Mutating a minibinder against a HicB-like antitoxin

The target was a HicB-like antitoxin domain-containing protein from Bacteria candidate phyla.

Target sequence: MAKYIKKVNSEFGLPVSFLKEGDSFIAYTPALDLSTSGDTFEEAQKNFVEAVNIFFEELVKMGTVDDVLTELGWQKENGKYIPPVVVSNQTETFSFSFPN

Starting minibinder sequence: MSEEELKEEFWREFKEASKRFIERMGLEPKPIPDYDPLVSLEEKYRYIEKNMPRGQASFFRHIFKALLKLLEKKIEALR

Predicted starting complex, target first:
Amino acid sequence: MAKYIKKVNSEFGLPVSFLKEGDSFIAYTPALDLSTSGDTFEEAQKNFVEAVNIFFEELVKMGTVDDVLTELGWQKENGKYIPPVVVSNQTETFSFSFPN
Amino acid sequence: MSEEELKEEFWREFKEASKRFIERMGLEPKPIPDYDPLVSLEEKYRYIEKNMPRGQASFFRHIFKALLKLLEKKIEALR
């Protein structure tokens, strides 16, 4: 008798911000609190996609997808995980007097 | 399995997950000390942060934390 493991494909988008830090580019998603870096913008973007893919692959292997995503604020609806949604991105201005 | 065997399994799984990530990303890993993984939790976080490119340290932190929670559940089940 053949055993079949049911595969479920999920497609979702993640918000990602790119930062320049010195000579490196950092890609970050608040949806997973996950970042990666690259020497160029394109490399950082490529590395980010790979890091997210590996991240989910490892969580599946560990059997910890539900625990980790729930802690990160994801919701489960009809058997699908829904990432947190970015409501706004803004720049705030601050003034501070540093000693000497 | 004993508590000690569970700790050894934890460290093995973390090293293997780290190796898969490092190989896929084309990184050069630095050695992680080979002793009790729970004694040096914060030291392992600091070591990873110092020795991995800053942007990629978060992956190791998440995997380490997830595996630690699994270990804690398994140890609790022994009691």
């Amino acid at each position: 008798m053949a055993k079949y493991i049911k595969k479920v494909n999920s497609e979702f988008g993640l918000p990602v911000s790119f930062l320049k830090e010195g000579d490196s580019f950092i890609a970050y998603t608040p949806a997973l609190d996950l970042s990666t870096s690259g020497d160029t913008f394109e490399e950082a973007q490529k590395n980010f996609v790979e890091a997210v893919n590996i991240f989910f692959e490892e969580l599946v292997k560990m059997g910890t997808v539900d625990d980790v995503l729930t802690e990160l604020g994801w919701q489960k609806e009809n058997g699908k995980y829904i990432p947190p949604v970015v409501v706004s991105n803004q720049t705030e201005t601050f003034s501070f007097s540093f000693p000497n | 399995m004993s508590e000690e065997e569970l700790k050894e399994e934890f460290w093995r799984e973390f090293k293997e997950a780290s190796k898969r990530f490092i190989e896929r990303m084309g990184l050069e890993p630095k050695p992680i000390p080979d002793y009790d993984p729970l004694v040096s939790l914060e030291e392992k976080y600091r070591y990873i942060e110092k020795n991995m490119p800053r942007g990629q340290a978060s992956f190791f932190r998440h995997i380490f934390k997830a595996l630690l929670k699994l270990l804690e559940k398994k140890i609790e089940a022994l009691r």

All structures and outcomes here were computational predictions, not laboratory measurements.

The first variant changed binder Leu41, in helix 2, to Asp. Its complex with the target was predicted to be looser than that of the starting design, which remained the current lead. Neither side chain made a steady contact with the target, so the contacts did not explain the loss. Aspartate is charged and suits a helix less well than leucine, and it may have unsettled the binder's own fold.

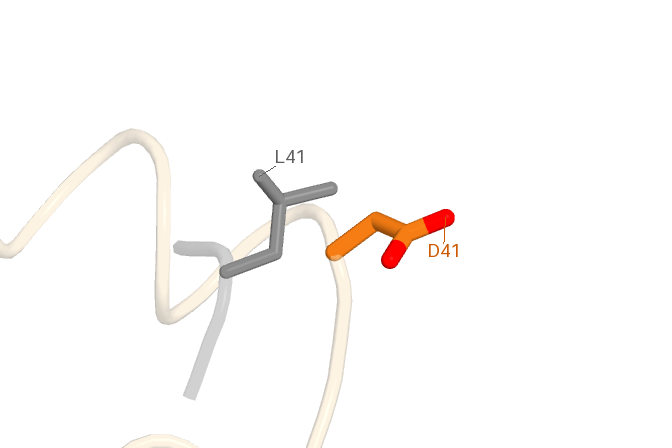
Leu41 to Asp, with the old binder laid onto the new pose, the old side chain in gray and the new in orange; target residues, otherwise blue, are too distant to be drawn. Throughout, dashed lines are the polar contacts of just the one model drawn; some don't hold up in repeat predictions, and the text doesn't count them.

After Leu68 to Lys, in helix 3, the binder was predicted to hold the target more tightly, and this variant became the current lead. Position 68 had no lasting contact with the target before or after. Elsewhere, binder Phe59 gained packing against target Glu58, and binder Arg61 gained a hydrogen bond to the backbone of target Asp33, while binder Phe21 and Ile63 lost touch with target Ala51 and Glu58, respectively. The benefit was probably indirect, perhaps a small shift in how the helices sat.

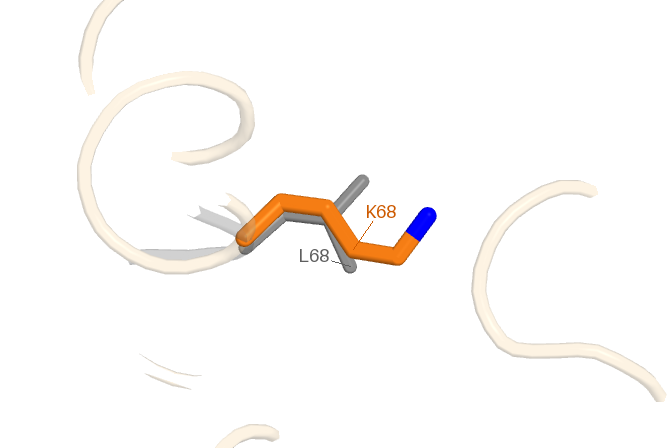
Leu68 to Lys, with no target residue near enough to be drawn.

Once His62 in binder helix 3 was changed to Phe, the modelled interaction was undermined, and the mutation was dropped. Histidine had hydrogen-bonded to the backbone of target Leu32 and Asp33 while resting against Asp33 and Phe55. Phenylalanine kept the contact with target Phe55 and reached Leu72, but its ring has no nitrogen with which to form those bonds. The new hydrophobic contact apparently could not make up for them.

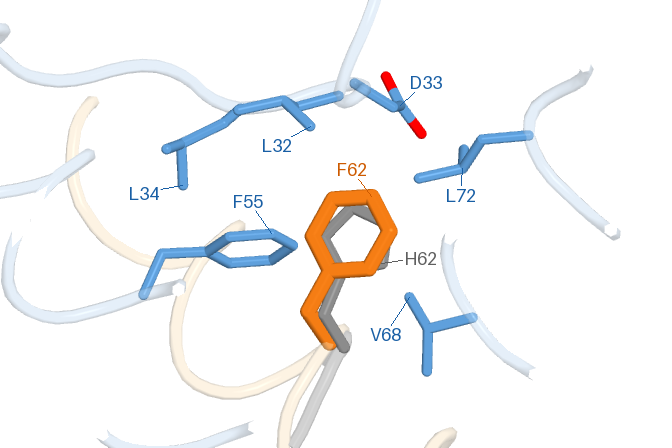
His62 to Phe, with target Leu32, Asp33, Leu34, Phe55, Val68 and Leu72.

Given Ala66 to Val, in helix 3, the next variant was expected to roughly equal the current lead in binding, and it was not kept. Alanine had touched target Thr64, and the larger valine also reached Met62 and Val68. However, binder Ile63 lost its contact with target Met62, so the gain and the loss may have cancelled.

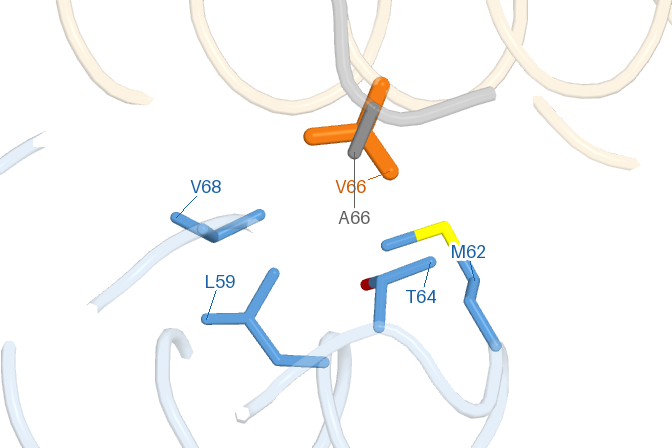
Ala66 to Val, with target Leu59, Met62, Thr64 and Val68.

The binder bearing Arg54 to Pro, in helix 3, was predicted to stick to the target about as well as the current lead, which stayed in place. The arginine's salt bridge to target Glu21 gave way to a hydrogen bond from the proline backbone to target Ser37. Either the new bond compensated, or the salt bridge had contributed little.

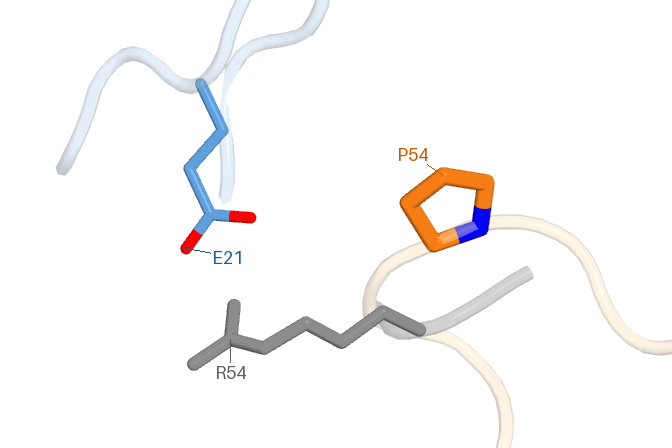
Arg54 to Pro, with target Glu21.

With Leu70 to Ile, in binder helix 3, the predicted complex was about as tight as with the current lead, and leucine was retained. Both residues lay against target Thr64. These hydrophobic side chains have the same size and differ in branching, a difference this contact seemed to tolerate.

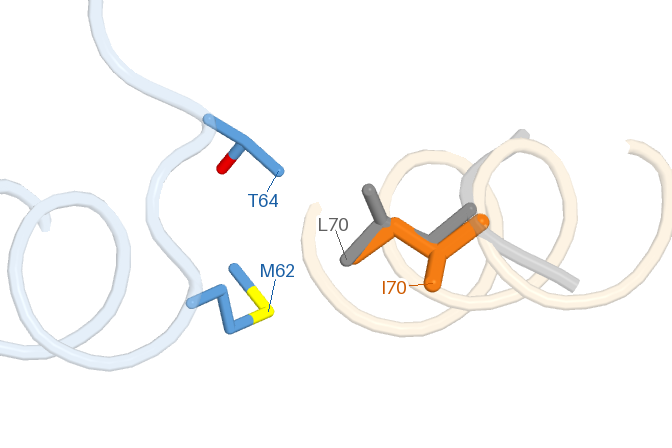
Leu70 to Ile, with target Met62 and Thr64.

After Arg54 to Lys, the binder was expected to hold the target about as tightly as the current lead, which was again unchanged. Lysine kept the positive charge but formed no stable contact, so the salt bridge to target Glu21 disappeared. Binder Arg61 also lost its hydrogen bond to the backbone of target Asp33. Together with the proline variant, this suggested that the bridge to target Glu21 was dispensable, as salt bridges exposed to water often are.

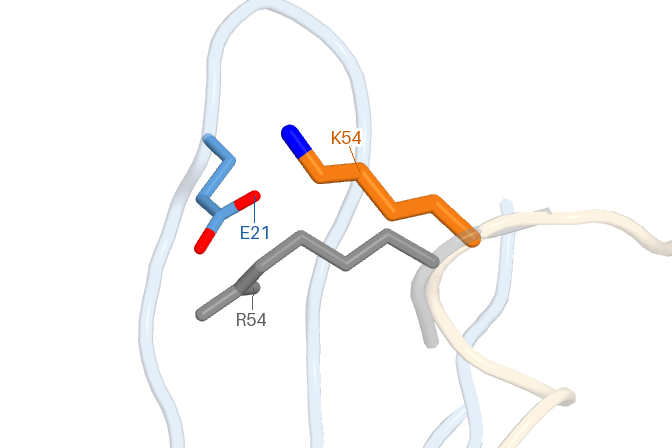
Arg54 to Lys, with target Glu21.

Once Ile63 in binder helix 3 became Arg, the predicted interaction was severely undermined, and the variant was discarded. Isoleucine had rested against target Met62. The variant could not be placed on the target with confidence, so there were no new contacts to inspect. A plausible inference was that a long, charged side chain did not fit a spot suited to a compact hydrophobic one.

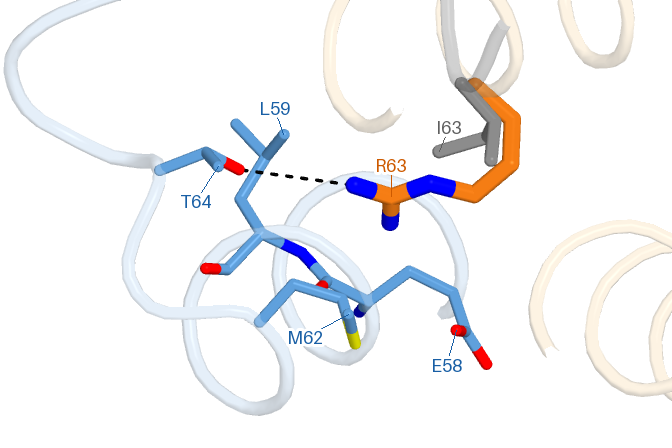
Ile63 to Arg, with target Glu58, Leu59, Met62 and Thr64.

Given Arg24 to Tyr, in helix 1, the variant was expected to fall far short of the current lead in binding, and it was set aside. Arginine had done two jobs, forming salt bridges with target Glu50 and Glu57 and packing against Glu50 and Ile54. With tyrosine, no reliable arrangement of the complex emerged. A neutral aromatic ring can pack but cannot form salt bridges, so this acidic face of the target probably called for the positive charge.

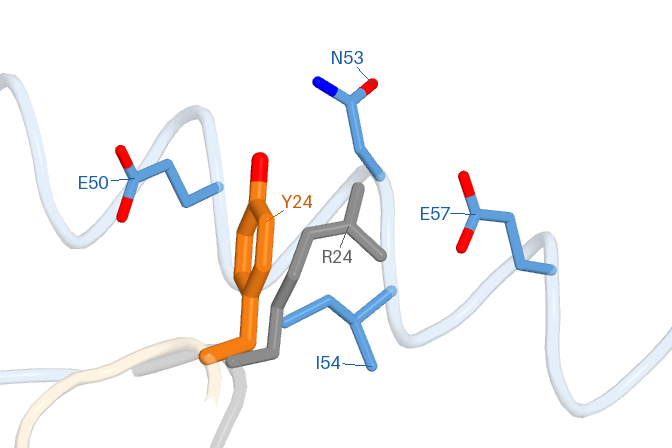
Arg24 to Tyr, with target Glu50, Asn53, Ile54 and Glu57.

The binder bearing Lys44 to Ala in helix 2, along with Gly55 to His and Ala77 to Glu in helix 3, was predicted to stick about as well as the current lead, and none of the three was carried forward. Positions 44 and 77 had no steady target contact in either form. Binder His55 preserved the glycine's backbone hydrogen bonds to target Ser35 and Thr36, added a hydrogen bond to Glu21, and leaned on Ile26 and Ser37. Binder Phe21 regained target Ala51, while binder Arg61 lost its bond to the backbone of target Asp33. The added contacts brought no net benefit, although the mutations could have masked one another.

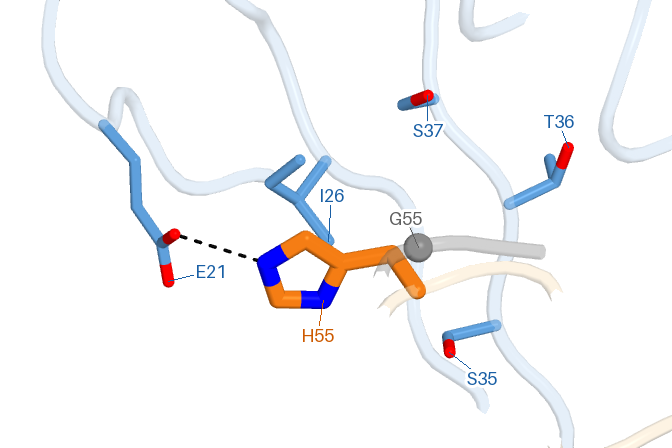
Gly55 to His, with target Glu21, Ile26, Ser35, Thr36 and Ser37.

With Arg54 to Gly, Lys65 to Phe and Lys73 to Ser, all in binder helix 3, the complex was predicted to be far looser, and the current lead stood. The original residues had formed salt bridges with target Glu21, Glu71 and Asp67, respectively, and none of the replacements engaged the target steadily. Losing the Glu21 bridge had been tolerated before, so likelier causes were the lysine replacements, the removal of several positive charges facing an acidic surface, or glycine's tendency to loosen a helix. This variant could not separate them.

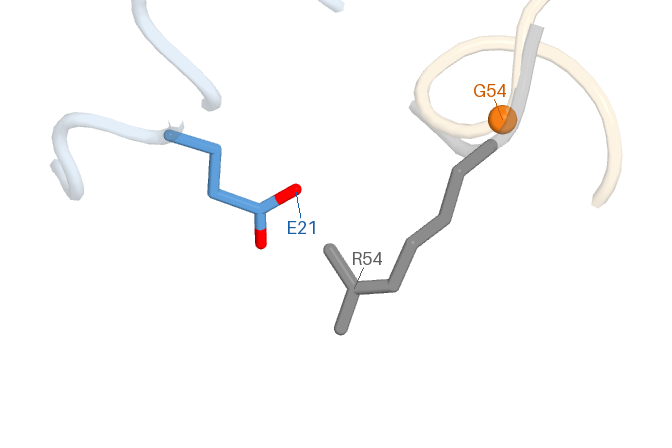
Arg54 to Gly, with target Glu21.

After Gln56 to Glu, in helix 3, the binder was predicted to grip the target more tightly, and the variant became the current lead, carrying Lys68 with it. Glutamine had packed against target Thr36 and hydrogen-bonded to it. Glutamate kept the packing but bonded instead to both the backbone and the side chain of target Ser37. A carboxylate is a strong hydrogen-bond acceptor, and its fit to this strand seemed to outweigh the loss of the bond from binder Arg61 to the backbone of target Asp33.

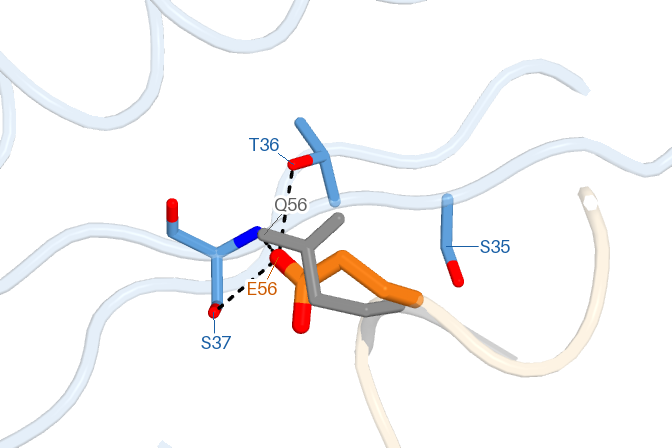
Gln56 to Glu, with target Ser35, Thr36 and Ser37.

Once Lys44 to Arg in helix 2 was combined with Ala57 to Gln and Ala66 to Glu in helix 3, the computed interaction was strengthened, and all three passed into the current lead. Positions 44 and 57 made no persistent target contact before or after. Binder Glu66 exchanged the alanine's contact with target Thr64 for packing against Met62 and Val68, despite approaching the like charge of target Glu71. Binder Met25 gained contact with target Ile54, binder Ser58 traded packing against target Leu34 for a hydrogen bond to Ser35, and binder Ile63 shifted from target Met62 to Glu58. The gain may have come from this broad readjustment, and no single mutation could be credited. Valine at position 66 had also reached target Met62 and Val68 without a net benefit.

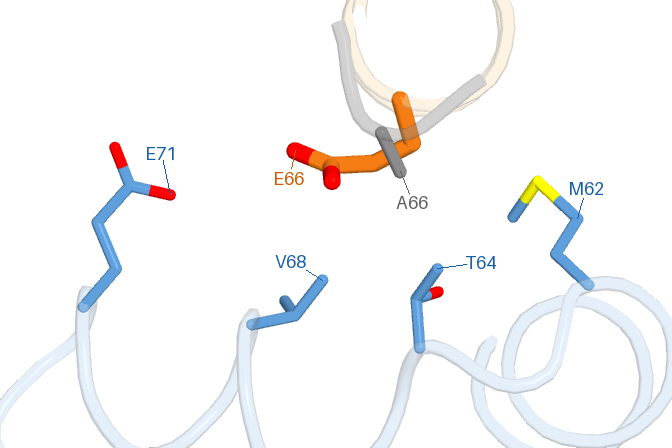
Ala66 to Glu, with target Met62, Thr64, Val68 and Glu71.

Given Phe21 to Ile, in helix 1, the variant was expected to bind far more weakly than the current lead, and it was rejected. The phenyl ring had covered target Ala51 and Ile54, whereas isoleucine only grazed Ile54. Binder Phe59 left target Glu58 for Leu34 and Ala51, perhaps moving toward the vacated space. Hydrophobic character alone seemed insufficient at position 21 without the size and reach of the ring.

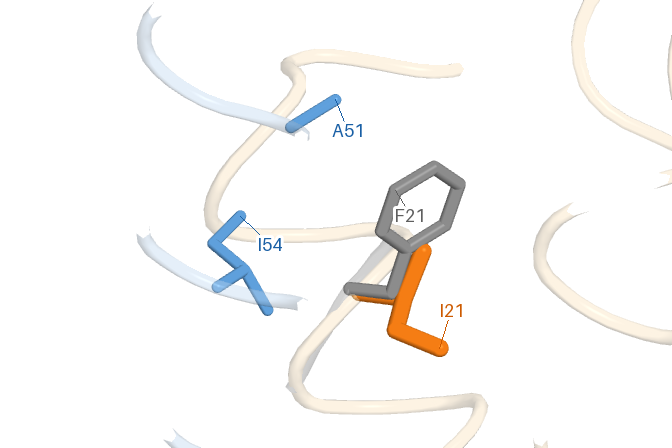
Phe21 to Ile, with target Ala51 and Ile54.

The binder bearing Arg20 to Tyr in helix 1, with Phe59 to Pro and Ile63 to Tyr in helix 3, was predicted to stick far worse than the current lead and was not kept. Binder Arg20 had formed a salt bridge with target Glu58 and lain against the like-charged Lys61. Binder Phe59 had packed against target Ile54, Phe55 and Glu58, and binder Ile63 had also touched that glutamate. The variant's placement was too uncertain to assign contacts. Proline was a natural suspect, since it removed a central ring and tends to break helices, but either tyrosine could have contributed.

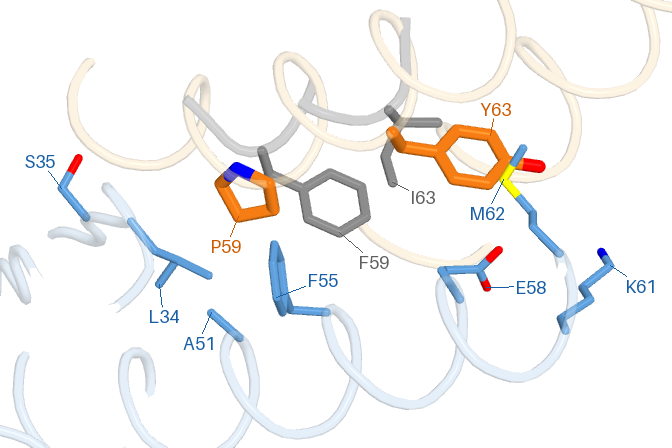
Phe59 to Pro and Ile63 to Tyr, with target Leu34, Ser35, Ala51, Phe55, Glu58, Lys61 and Met62.

With Gly55 to His alone, the complex was predicted to be looser than with the current lead, so the binder kept its glycine. Histidine hydrogen-bonded to target Glu21, packed against Glu21 and Ile26, and retained the backbone bond to Ser35, but the backbone-to-backbone bond with target Thr36 was lost. Binder Ser58 swapped a hydrogen bond to target Ser35 for packing against Leu34, and binder His62 stopped packing against target Asp33. The added bulk may have disturbed the close fit to the strand. The earlier His55 variant had kept the Thr36 bond and come out about even, so the cost appeared to depend on the surrounding sequence.

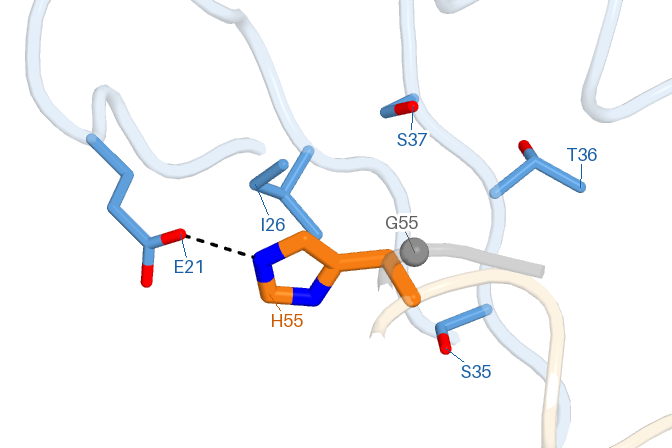
Gly55 to His, with target Glu21, Ile26, Ser35, Thr36 and Ser37.

The best design overall carried Lys44 to Arg, Gln56 to Glu, Ala57 to Gln, Ala66 to Glu and Leu68 to Lys. It was predicted to bind far better than the starting design, and its interface was modelled with confidence.

Final sequence: MSEEELKEEFWREFKEASKRFIERMGLEPKPIPDYDPLVSLEERYRYIEKNMPRGEQSFFRHIFKELKKLLEKKIEALR

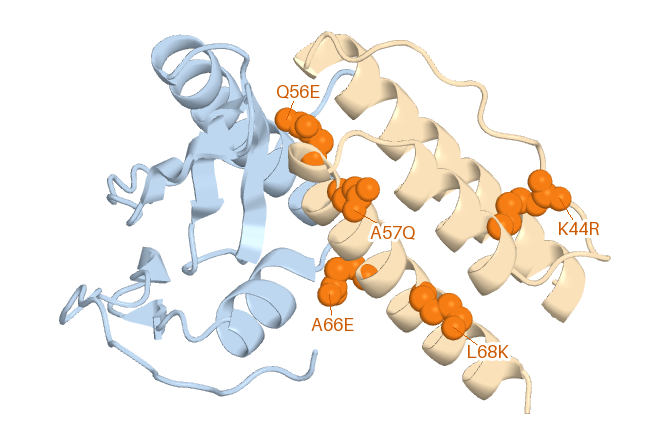
The whole final complex, with the target in pale blue, the binder in pale orange and the side chains that differ from the start as orange spheres.

Taken together, the predictions favored a binder that laid hydrophobic side chains from helices 1 and 3 against the target's helical surface. The clearest preferences were a large ring at binder position 21, over target Ala51 and Ile54, and a compact hydrophobic residue at position 63. Binder Met25, Phe59, Leu67 and Leu70 completed this surface, although of these only Leu70 was varied alone, and it tolerated isoleucine. Along target Leu32 to Ser37, the predictions favored hydrogen bonding from binder Gly55, Glu56 and His62, accompanied by Ser58, which was never varied.

Around that core, the predictions favored positive residues facing the target's acids, above all binder Arg24 between target Glu50 and Glu57. Binder Arg20, Arg61, Lys65 and Lys69 supplied further salt bridges, while the one from Arg54 appeared optional. Binder position 66 accepted several side chains, and lysine was preferred to leucine at 68 without any steady target contact. The changes to avoid were shrinking binder Phe21, putting arginine at 63 or aspartate at 41, replacing Arg24 or His62 with rings unable to reproduce their polar contacts, and enlarging Gly55 in the final sequence. Removing several positive charges together or placing proline at 59 also looked unfavorable, though that evidence came only from combined mutations.